Substitutions in a nanobody directed at a bacterial nucleotidyltransferase

Target, a bacterial nucleotidyltransferase or one domain of it: MQTGLKNKIINIFEFTNEVNFNSFSKNRILQFAVIKNFEIIGEAANFLTNEFKEKYDEVNWRDIIGFRHVLVHGYYQINNEIVWKTIESDLLPLKNKVLALISDFE

Starting nanobody, numbered sequentially along the chain: QVQLQESGGGLVQAGGSLRLSCAASGTSISNYPMGWYRQAPGKEREFVATIGLLGSTNYADSVKGRFTISRDNAKNTVYLQMNSLKPEDTAVYYCAVELGLDPDYDYWGQGTQVTVSS

In silico complex, binder last:
Amino acid sequence: MQTGLKNKIINIFEFTNEVNFNSFSKNRILQFAVIKNFEIIGEAANFLTNEFKEKYDEVNWRDIIGFRHVLVHGYYQINNEIVWKTIESDLLPLKNKVLALISDFE
Amino acid sequence: QVQLQESGGGLVQAGGSLRLSCAASGTSISNYPMGWYRQAPGKEREFVATIGLLGSTNYADSVKGRFTISRDNAKNTVYLQMNSLKPEDTAVYYCAVELGLDPDYDYWGQGTQVTVSS
């Protein structure tokens, strides 16, 4: 579950490598690929136990799960800008926290 | 329809603390990034802090380590905890709902005055 979460975060970074918002906003296949990976991230977080989420509470699990619901309802143009803002400002801190969490299991 | 009401400002001595609140109505703050900005007299409005939809926070260099943004989705309210206040923090503080990449389209509150005396 935690490894699947990491892999989906990495996919988003790989898909958006050397991409700017203008290119992203014109590429519906890329948009769907990014949105699908965010949906899976939210699903993975939703299935983690409360005990696990309490142990690693520096990860904002409720916000990650809630973002999935925004994505499901938000296929409008404004939501693409919010998706992009989230990649730019939220996703790297989340990746780092998830990597630290996975290394703690070794 | 979207309304933002800031509160918690006031006069405080340097080194003191204040907690600003931003109560939102007409929208759910869980759907948007939220931010705090400030404007001192005669200056342009400047970024202070944001909290993203995945919960990551970003701060202006001038406030890092002293200010903390948080949100309570159940109360539809965003907070700015301001510690170790300095006279340079004196400004009107505004809450914003960030709708996209261009801040000209964001929703803004009316502001709350923070005055830090030396």
């Amino acid at each position: 579950m935690q490894t699947g979460l990491k892999n989906k975060i990495i996919n988003i970074f790989e898909f958006t490598n050397e991409v700017n918002f203008n290119s992203f906003s014109k590429n519906r296949i890329l948009q769907f690929a990014v949105i699908k990976n965010f949906e899976i991230i939210g699903e993975a977080a939703n299935f983690l136990t409360n005990e696990f989420k309490e142990k690693y509470d520096e990860v904002n699990w409720r916000d990650i799960i809630g973002f999935r619901h925004v994505l499901v309802h938000g296929y409008y143009q404004i939501n693409n800008e919010i998706v992009w803002k989230t990649i730019e400002s939220d996703l790297l801190p989340l990746k780092n926290k998830v990597l630290a969490l996975i290394s703690d299991f070794e | 329809q979207v309304q933002l009401q800031e509160s918690g400002g006031g006069l405080v001595q340097a080194g003191g603390s204040l907690r600003l609140s931003c109560a939102a109505s007409g929208t759910s703050i869980s759907n948007y990034p939220m931010g705090w900005y400030r404007q001192a007299p005669g200056k342009e409005r400047e970024f202070v802090a944001t909290i993203g939809l995945l919960g990551s926070t970003n701060y202006a260099d001038s406030v890092k380590g002293r200010f903390t943004i948080s949100r309570d989705n159940a109360k539809n309210t965003v907070y700015l905890q301001m510690n170790s206040l300095k006279p340079e923090d004196t400004a009107v503080y505004y809450c914003a709902v960030e709708l996209g990449l261009d801040p000209d389209y964001d929703y803004w509150g009316q502001g709350t005055q923070v005055t830090v005396s030396s």

All structures and binding outcomes here were predicted by computation, and none was measured.

The first mutant carried L53->Y in CDR2 of the nanobody, where leucine lay against the target's F67 and made a backbone hydrogen bond to its D90. Predicted binding was greatly reduced relative to the starting design, which remained the template for further substitutions. No reliable pose emerged, perhaps because a rigid ring did not fit the space beside F67.

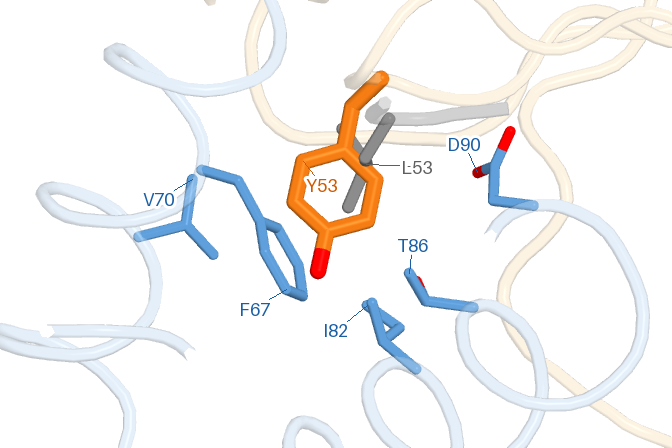
L53->Y is overlaid on the earlier pose near the target's F67 and D90, with the old side chain gray, the new one orange and target residues blue. Only one of the repeated predictions is pictured each time, with dashes for its possible hydrogen bonds; a bond that most other predictions lack is treated as absent in the text.

S56->D replaced a CDR2 serine that hydrogen-bonded to the target's D90 and packed against D90 and P93. This mutant came out far behind in the prediction, and its placement was uncertain. Aspartate probably brought a negative charge too close to D90 while removing a hydrogen bond donor.

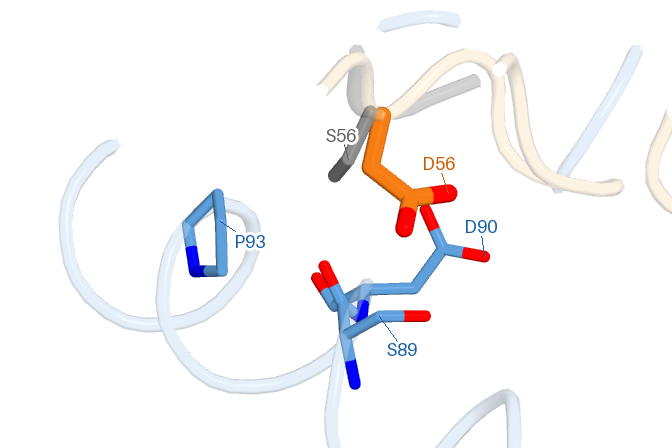
S56->D is superimposed on the earlier pose beside the target's S89, D90 and P93.

In CDR3, L101->T shortened a leucine that rested on the target's F21, E81 and K85, with a backbone hydrogen bond to E81. Predicted affinity was lower, and no dependable complex was obtained. Small, polar threonine presumably covered this patch less well.

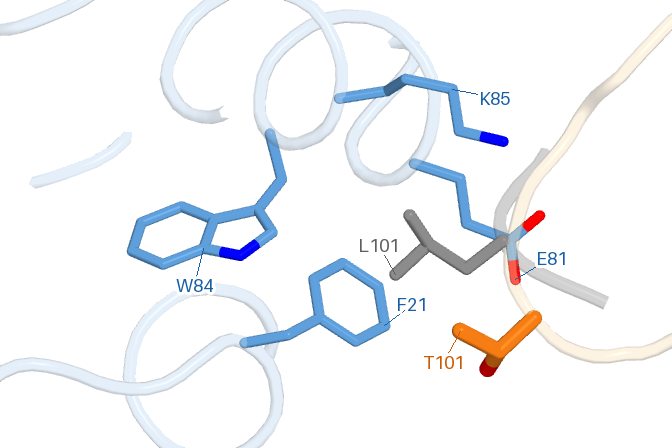
L101->T is shown with the target's F21, E81, W84 and K85.

L53->F again exchanged the leucine lying against the target's F67. The mutant was far inferior by the score and had no settled pose. Since phenylalanine lacks tyrosine's hydroxyl, the ring itself was the likely difficulty in both.

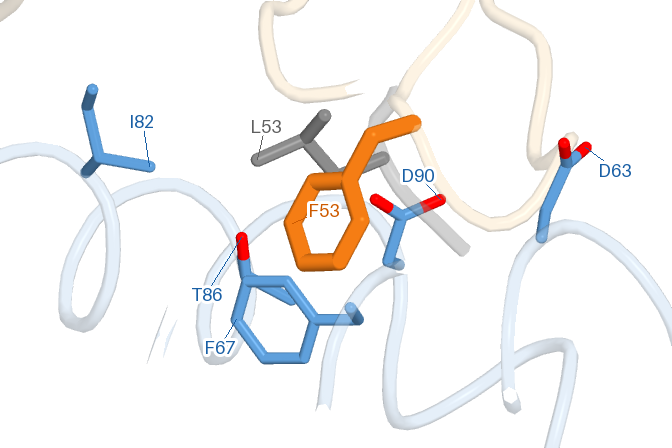
L53->F is laid onto the earlier pose near the target's F67, I82 and D90.

The next mutant combined S30->Y in CDR1 with L53->H, G55->T and S56->R in CDR2. S30 had grazed the target's V70, and G55 its N60, D63 and D90, while L53 and S56 made the contacts with F67 and D90. It was predicted to bind much worse and could not be placed reliably. Another ring at 53 was a plausible cause, but the effects could not be separated.

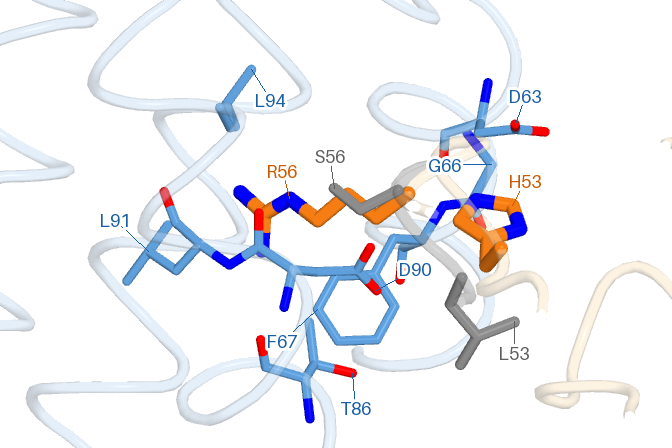
S56->R and L53->H are overlaid on the earlier pose near the target's F67, D90 and L94.

N58->H altered a CDR2 residue that only brushed the target's S89. Predicted binding was sharply reduced, with no trustworthy pose. So light a contact did not explain the loss.

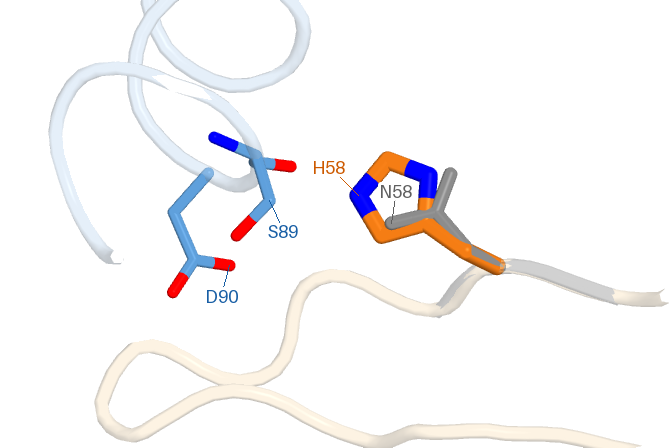
N58->H is superimposed on the earlier pose beside the target's S89 and D90.

N31->D, G55->L, L99->M and G100->S were then made together, spanning all three CDRs. On the target, N31 had packed against V70, G55 had skimmed N60, D63 and D90, L99 had grazed I82, and the backbone of G100 had hydrogen-bonded to K85. The mutant fell far behind in the prediction and lacked a credible pose. Leucine may have crowded position 55, although no single substitution could be blamed.

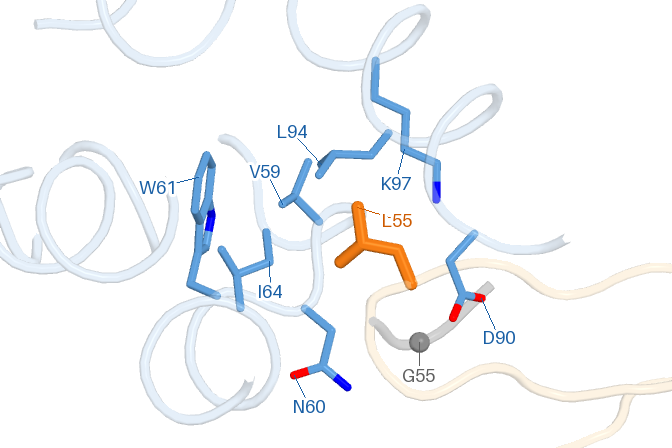
G55->L is shown among the target's N60, W61, I64, D90 and L94.

G100->V added a side chain to the CDR3 glycine whose backbone bonded to the target's K85. Predicted affinity was much lower, and the binding mode was unresolved. Valine branches close to the backbone and may have restricted the shape of the loop.

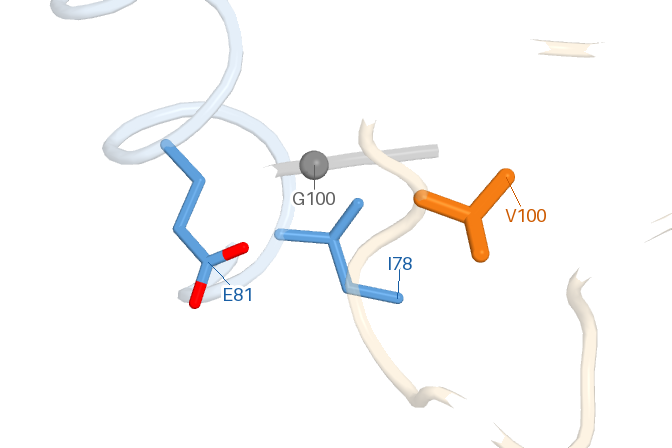
G100->V is laid onto the earlier pose near the target's I78 and E81.

N31->Y enlarged the CDR1 residue resting on the target's V70. Predicted binding was essentially unchanged, so the template stayed the same. Tyrosine kept V70 and also reached the target's Q77, a contact that apparently added little.

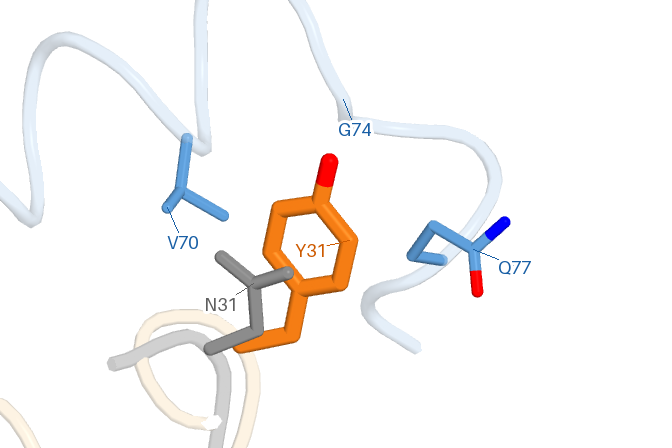
N31->Y is shown with the target's V70, G74 and Q77.

L53->M returned to the leucine beside the target's F67. The mutant was superior by the score and became the template. Methionine preserved the F67 contact and the backbone bond to D90, and extended to the target's I82. Its slim, flexible chain could probably follow a nonpolar space that rings could not.

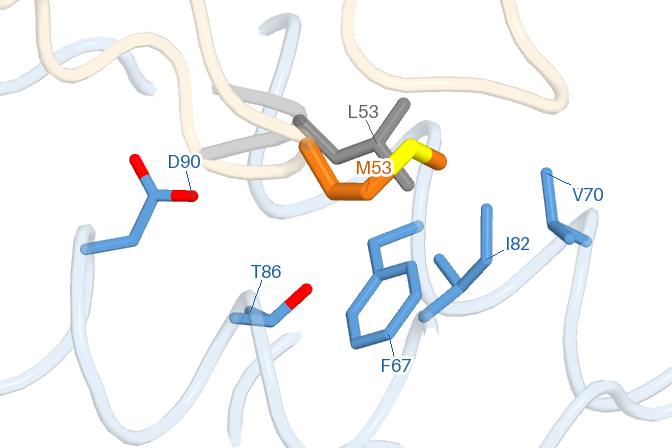
L53->M is shown among the target's F67, V70, I82, T86 and D90.

On this template, S56->E replaced the serine that hydrogen-bonded to the target's D90 and touched P93. It was predicted to bind far worse and gave no reliable pose. In these surroundings glutamate, like aspartate, may have lost the serine's bonding to D90 without adequate compensation.

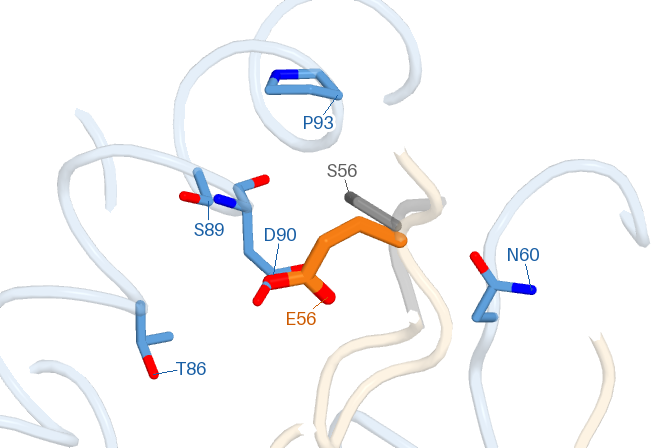
S56->E is overlaid on the earlier pose near the target's N60, D90 and P93.

G52->Y put a ring on a CDR2 glycine that had scarcely reached the target's D90. The mutant came out ahead in the prediction and was adopted as the template. Tyrosine packed against the target's K85 and S89. Covering this surface seemingly outweighed the loss of a hydrogen bond from the nanobody's S56 to the backbone of D90.

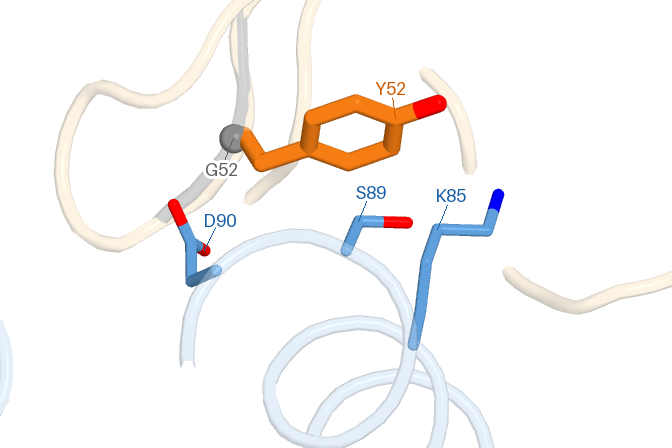
G52->Y is shown with the target's K85, S89 and D90.

Y52->I, G55->T, S56->G and L101->F followed as a set. Y52 had covered the target's K85 and S89, G55 and S56 had hydrogen-bonded to its D90, and L101 had sat against its F21, E81, W84 and K85. Predicted binding was severely reduced, with no convincing pose. Several contacts were disturbed at once, leaving the cause open.

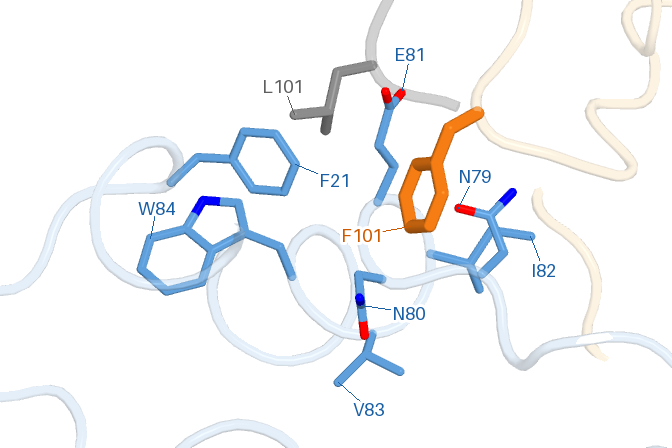
L101->F is superimposed on the earlier pose near the target's F21, E81 and W84.

Another mutant joined S30->M, L54->M, S56->E and G100->H. S30 had grazed the target's V70, and L54 in CDR2 had nestled among its F38, I64, F67, T86 and D90. S56 had engaged its D90 and P93, and the G100 backbone its K85. Predicted affinity was higher, and all four substitutions passed into the template.

M30 now packed against the target's G66, H69 and V70, and M54 kept the leucine's partners. E56 retained the backbone bond to D90 while gaining a hydrogen bond to the target's N60 and a salt bridge to its K97. H100 made no steady contact, the nanobody's E98 lost a salt bridge to the target's K85, and L101 lost F21 and its bond to E81. S56->E had been strongly unfavorable alone on an earlier template, so the changed surroundings may have let glutamate reach new partners. No one substitution could be credited.

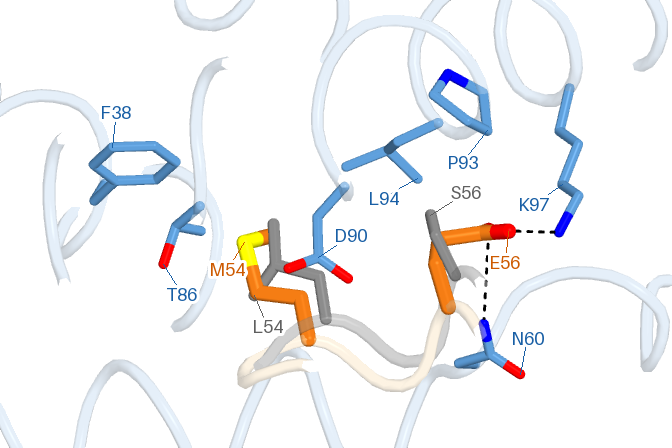
L54->M and S56->E are shown with the target's F38, N60, D90, P93 and K97.

N31->Q, L99->M and D106->N came next. N31 had lightly touched the target's V70 and I82, and D106 in CDR3 had no steady partner. L99 had packed against the target's E81, I82 and K85, with a backbone bond to its N79. Predicted binding was improved, making this mutant the template. Q31 and N106 gained no contacts, and M99 kept only the N79 bond. However, E98 recovered its salt bridge to the target's K85, and H100 now hydrogen-bonded to and packed against E81. The benefit may have come from a resettling of CDR3.

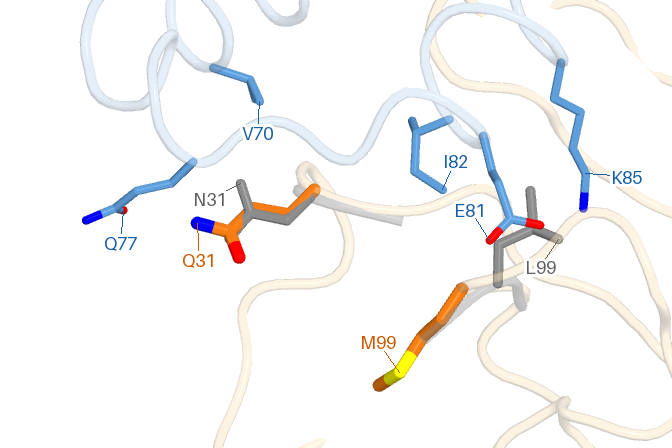
L99->M and N31->Q are shown near the target's V70, E81, I82 and K85.

P33->M replaced a CDR1 proline that lay on the target's I82. The mutant was inferior by the score. Methionine touched the target's K85 instead, while the nanobody's Y32 lost I82, and both E98 and H100 lost their bonds to K85. Compact, rigid proline had probably helped keep these neighbors in place.

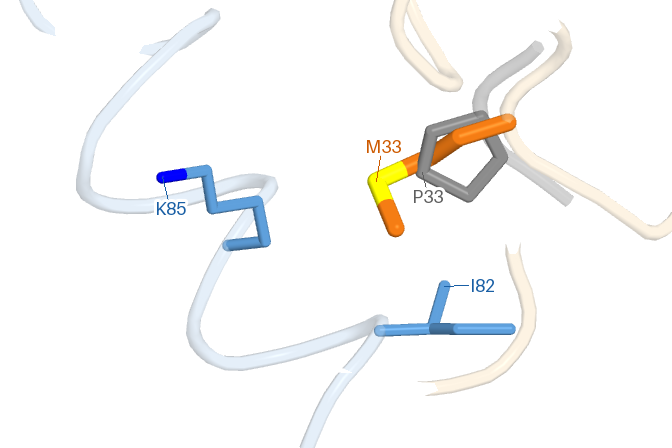
P33->M is shown with the target's I82 and K85.

Y52->E exchanged the tyrosine that now rested on the target's S89. This mutant came out far behind in the prediction, without a dependable pose. Losing the ring and bringing a negative charge near the target's D90 could both have contributed.

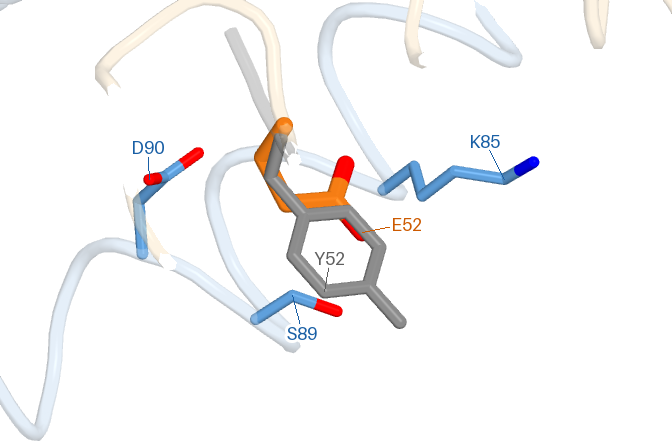
Y52->E is laid onto the earlier pose beside the target's K85, S89 and D90.

P33->L, E56->L and L101->F were combined. On the target, P33 had touched I82, E56 had engaged N60, D90, P93 and K97, and L101 once more lay against F21, E81, W84 and K85. Predicted affinity was far lower, and the pose was uncertain. Leucine at 56 could not form the salt bridge, though either other substitution might also have been costly.

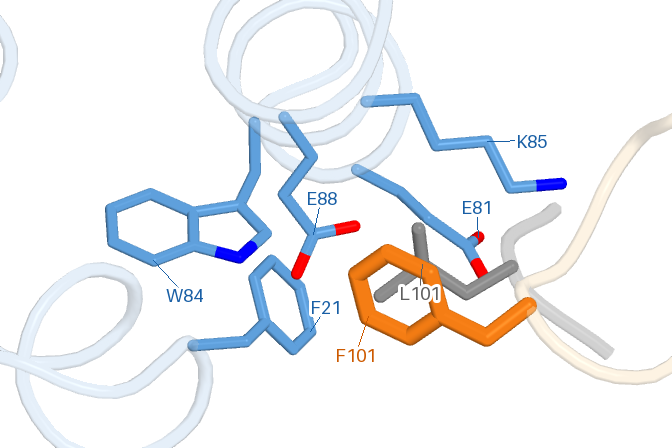
L101->F is shown with the target's F21, E81, W84, K85 and E88.

M99->L restored the original residue where methionine had made a backbone bond to the target's N79. The mutant was predicted to bind worse. Leucine lost that bond and only skimmed the target's N79, E81 and I82. This isolated a benefit of methionine in this template, possibly through the shape of the loop.

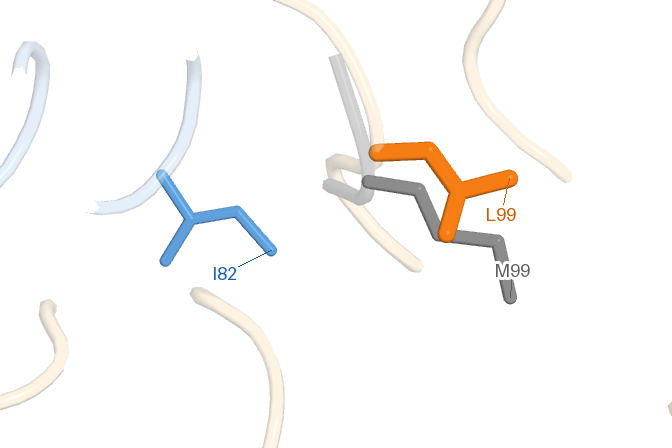
M99->L is shown beside the target's I82.

The best design overall was the template carrying S30->M, N31->Q, G52->Y, L53->M, L54->M, S56->E, L99->M, G100->H and D106->N. It was predicted to bind far better than the starting nanobody, with a confidently modelled interface.

Final nanobody: QVQLQESGGGLVQAGGSLRLSCAASGTSIMQYPMGWYRQAPGKEREFVATIYMMGETNYADSVKGRFTISRDNAKNTVYLQMNSLKPEDTAVYYCAVEMHLDPDYNYWGQGTQVTVSS

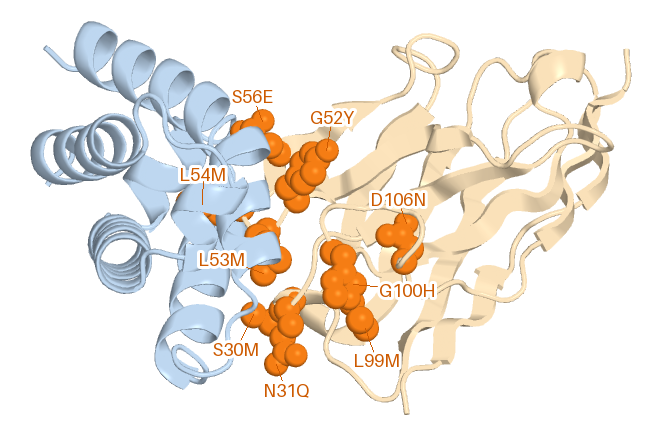
The final complex is shown with the target pale blue, the nanobody pale orange and side chains that differ from the start as orange spheres.

Against this target, the predictions favored a CDR2 that placed flexible nonpolar side chains on the helical surface: methionine at 53 against the target's F67, V70 and I82, and leucine or methionine at 54 among its F38, I64 and F67. The backbone from 53 to 56 hydrogen-bonded to the target's D90, and tyrosine at 52 covered its S89. Position 56 suited serine or, only alongside other substitutions, a glutamate reaching the target's N60 and K97.

Elsewhere, the predictions favored proline at 33 on the target's I82, methionine at 99 with its backbone bonded to N79, and leucine at 101 against F21 and W84. The nanobody's E98 and H100 supplied polar partners for the target's K85 and E81. The predictions disfavored rings at 53, glutamate at 52, an acidic residue introduced alone at 56, histidine at 58, valine at 100 and threonine at 101. Every mutant that replaced G55 also fared much worse in the prediction, although that position was never changed alone.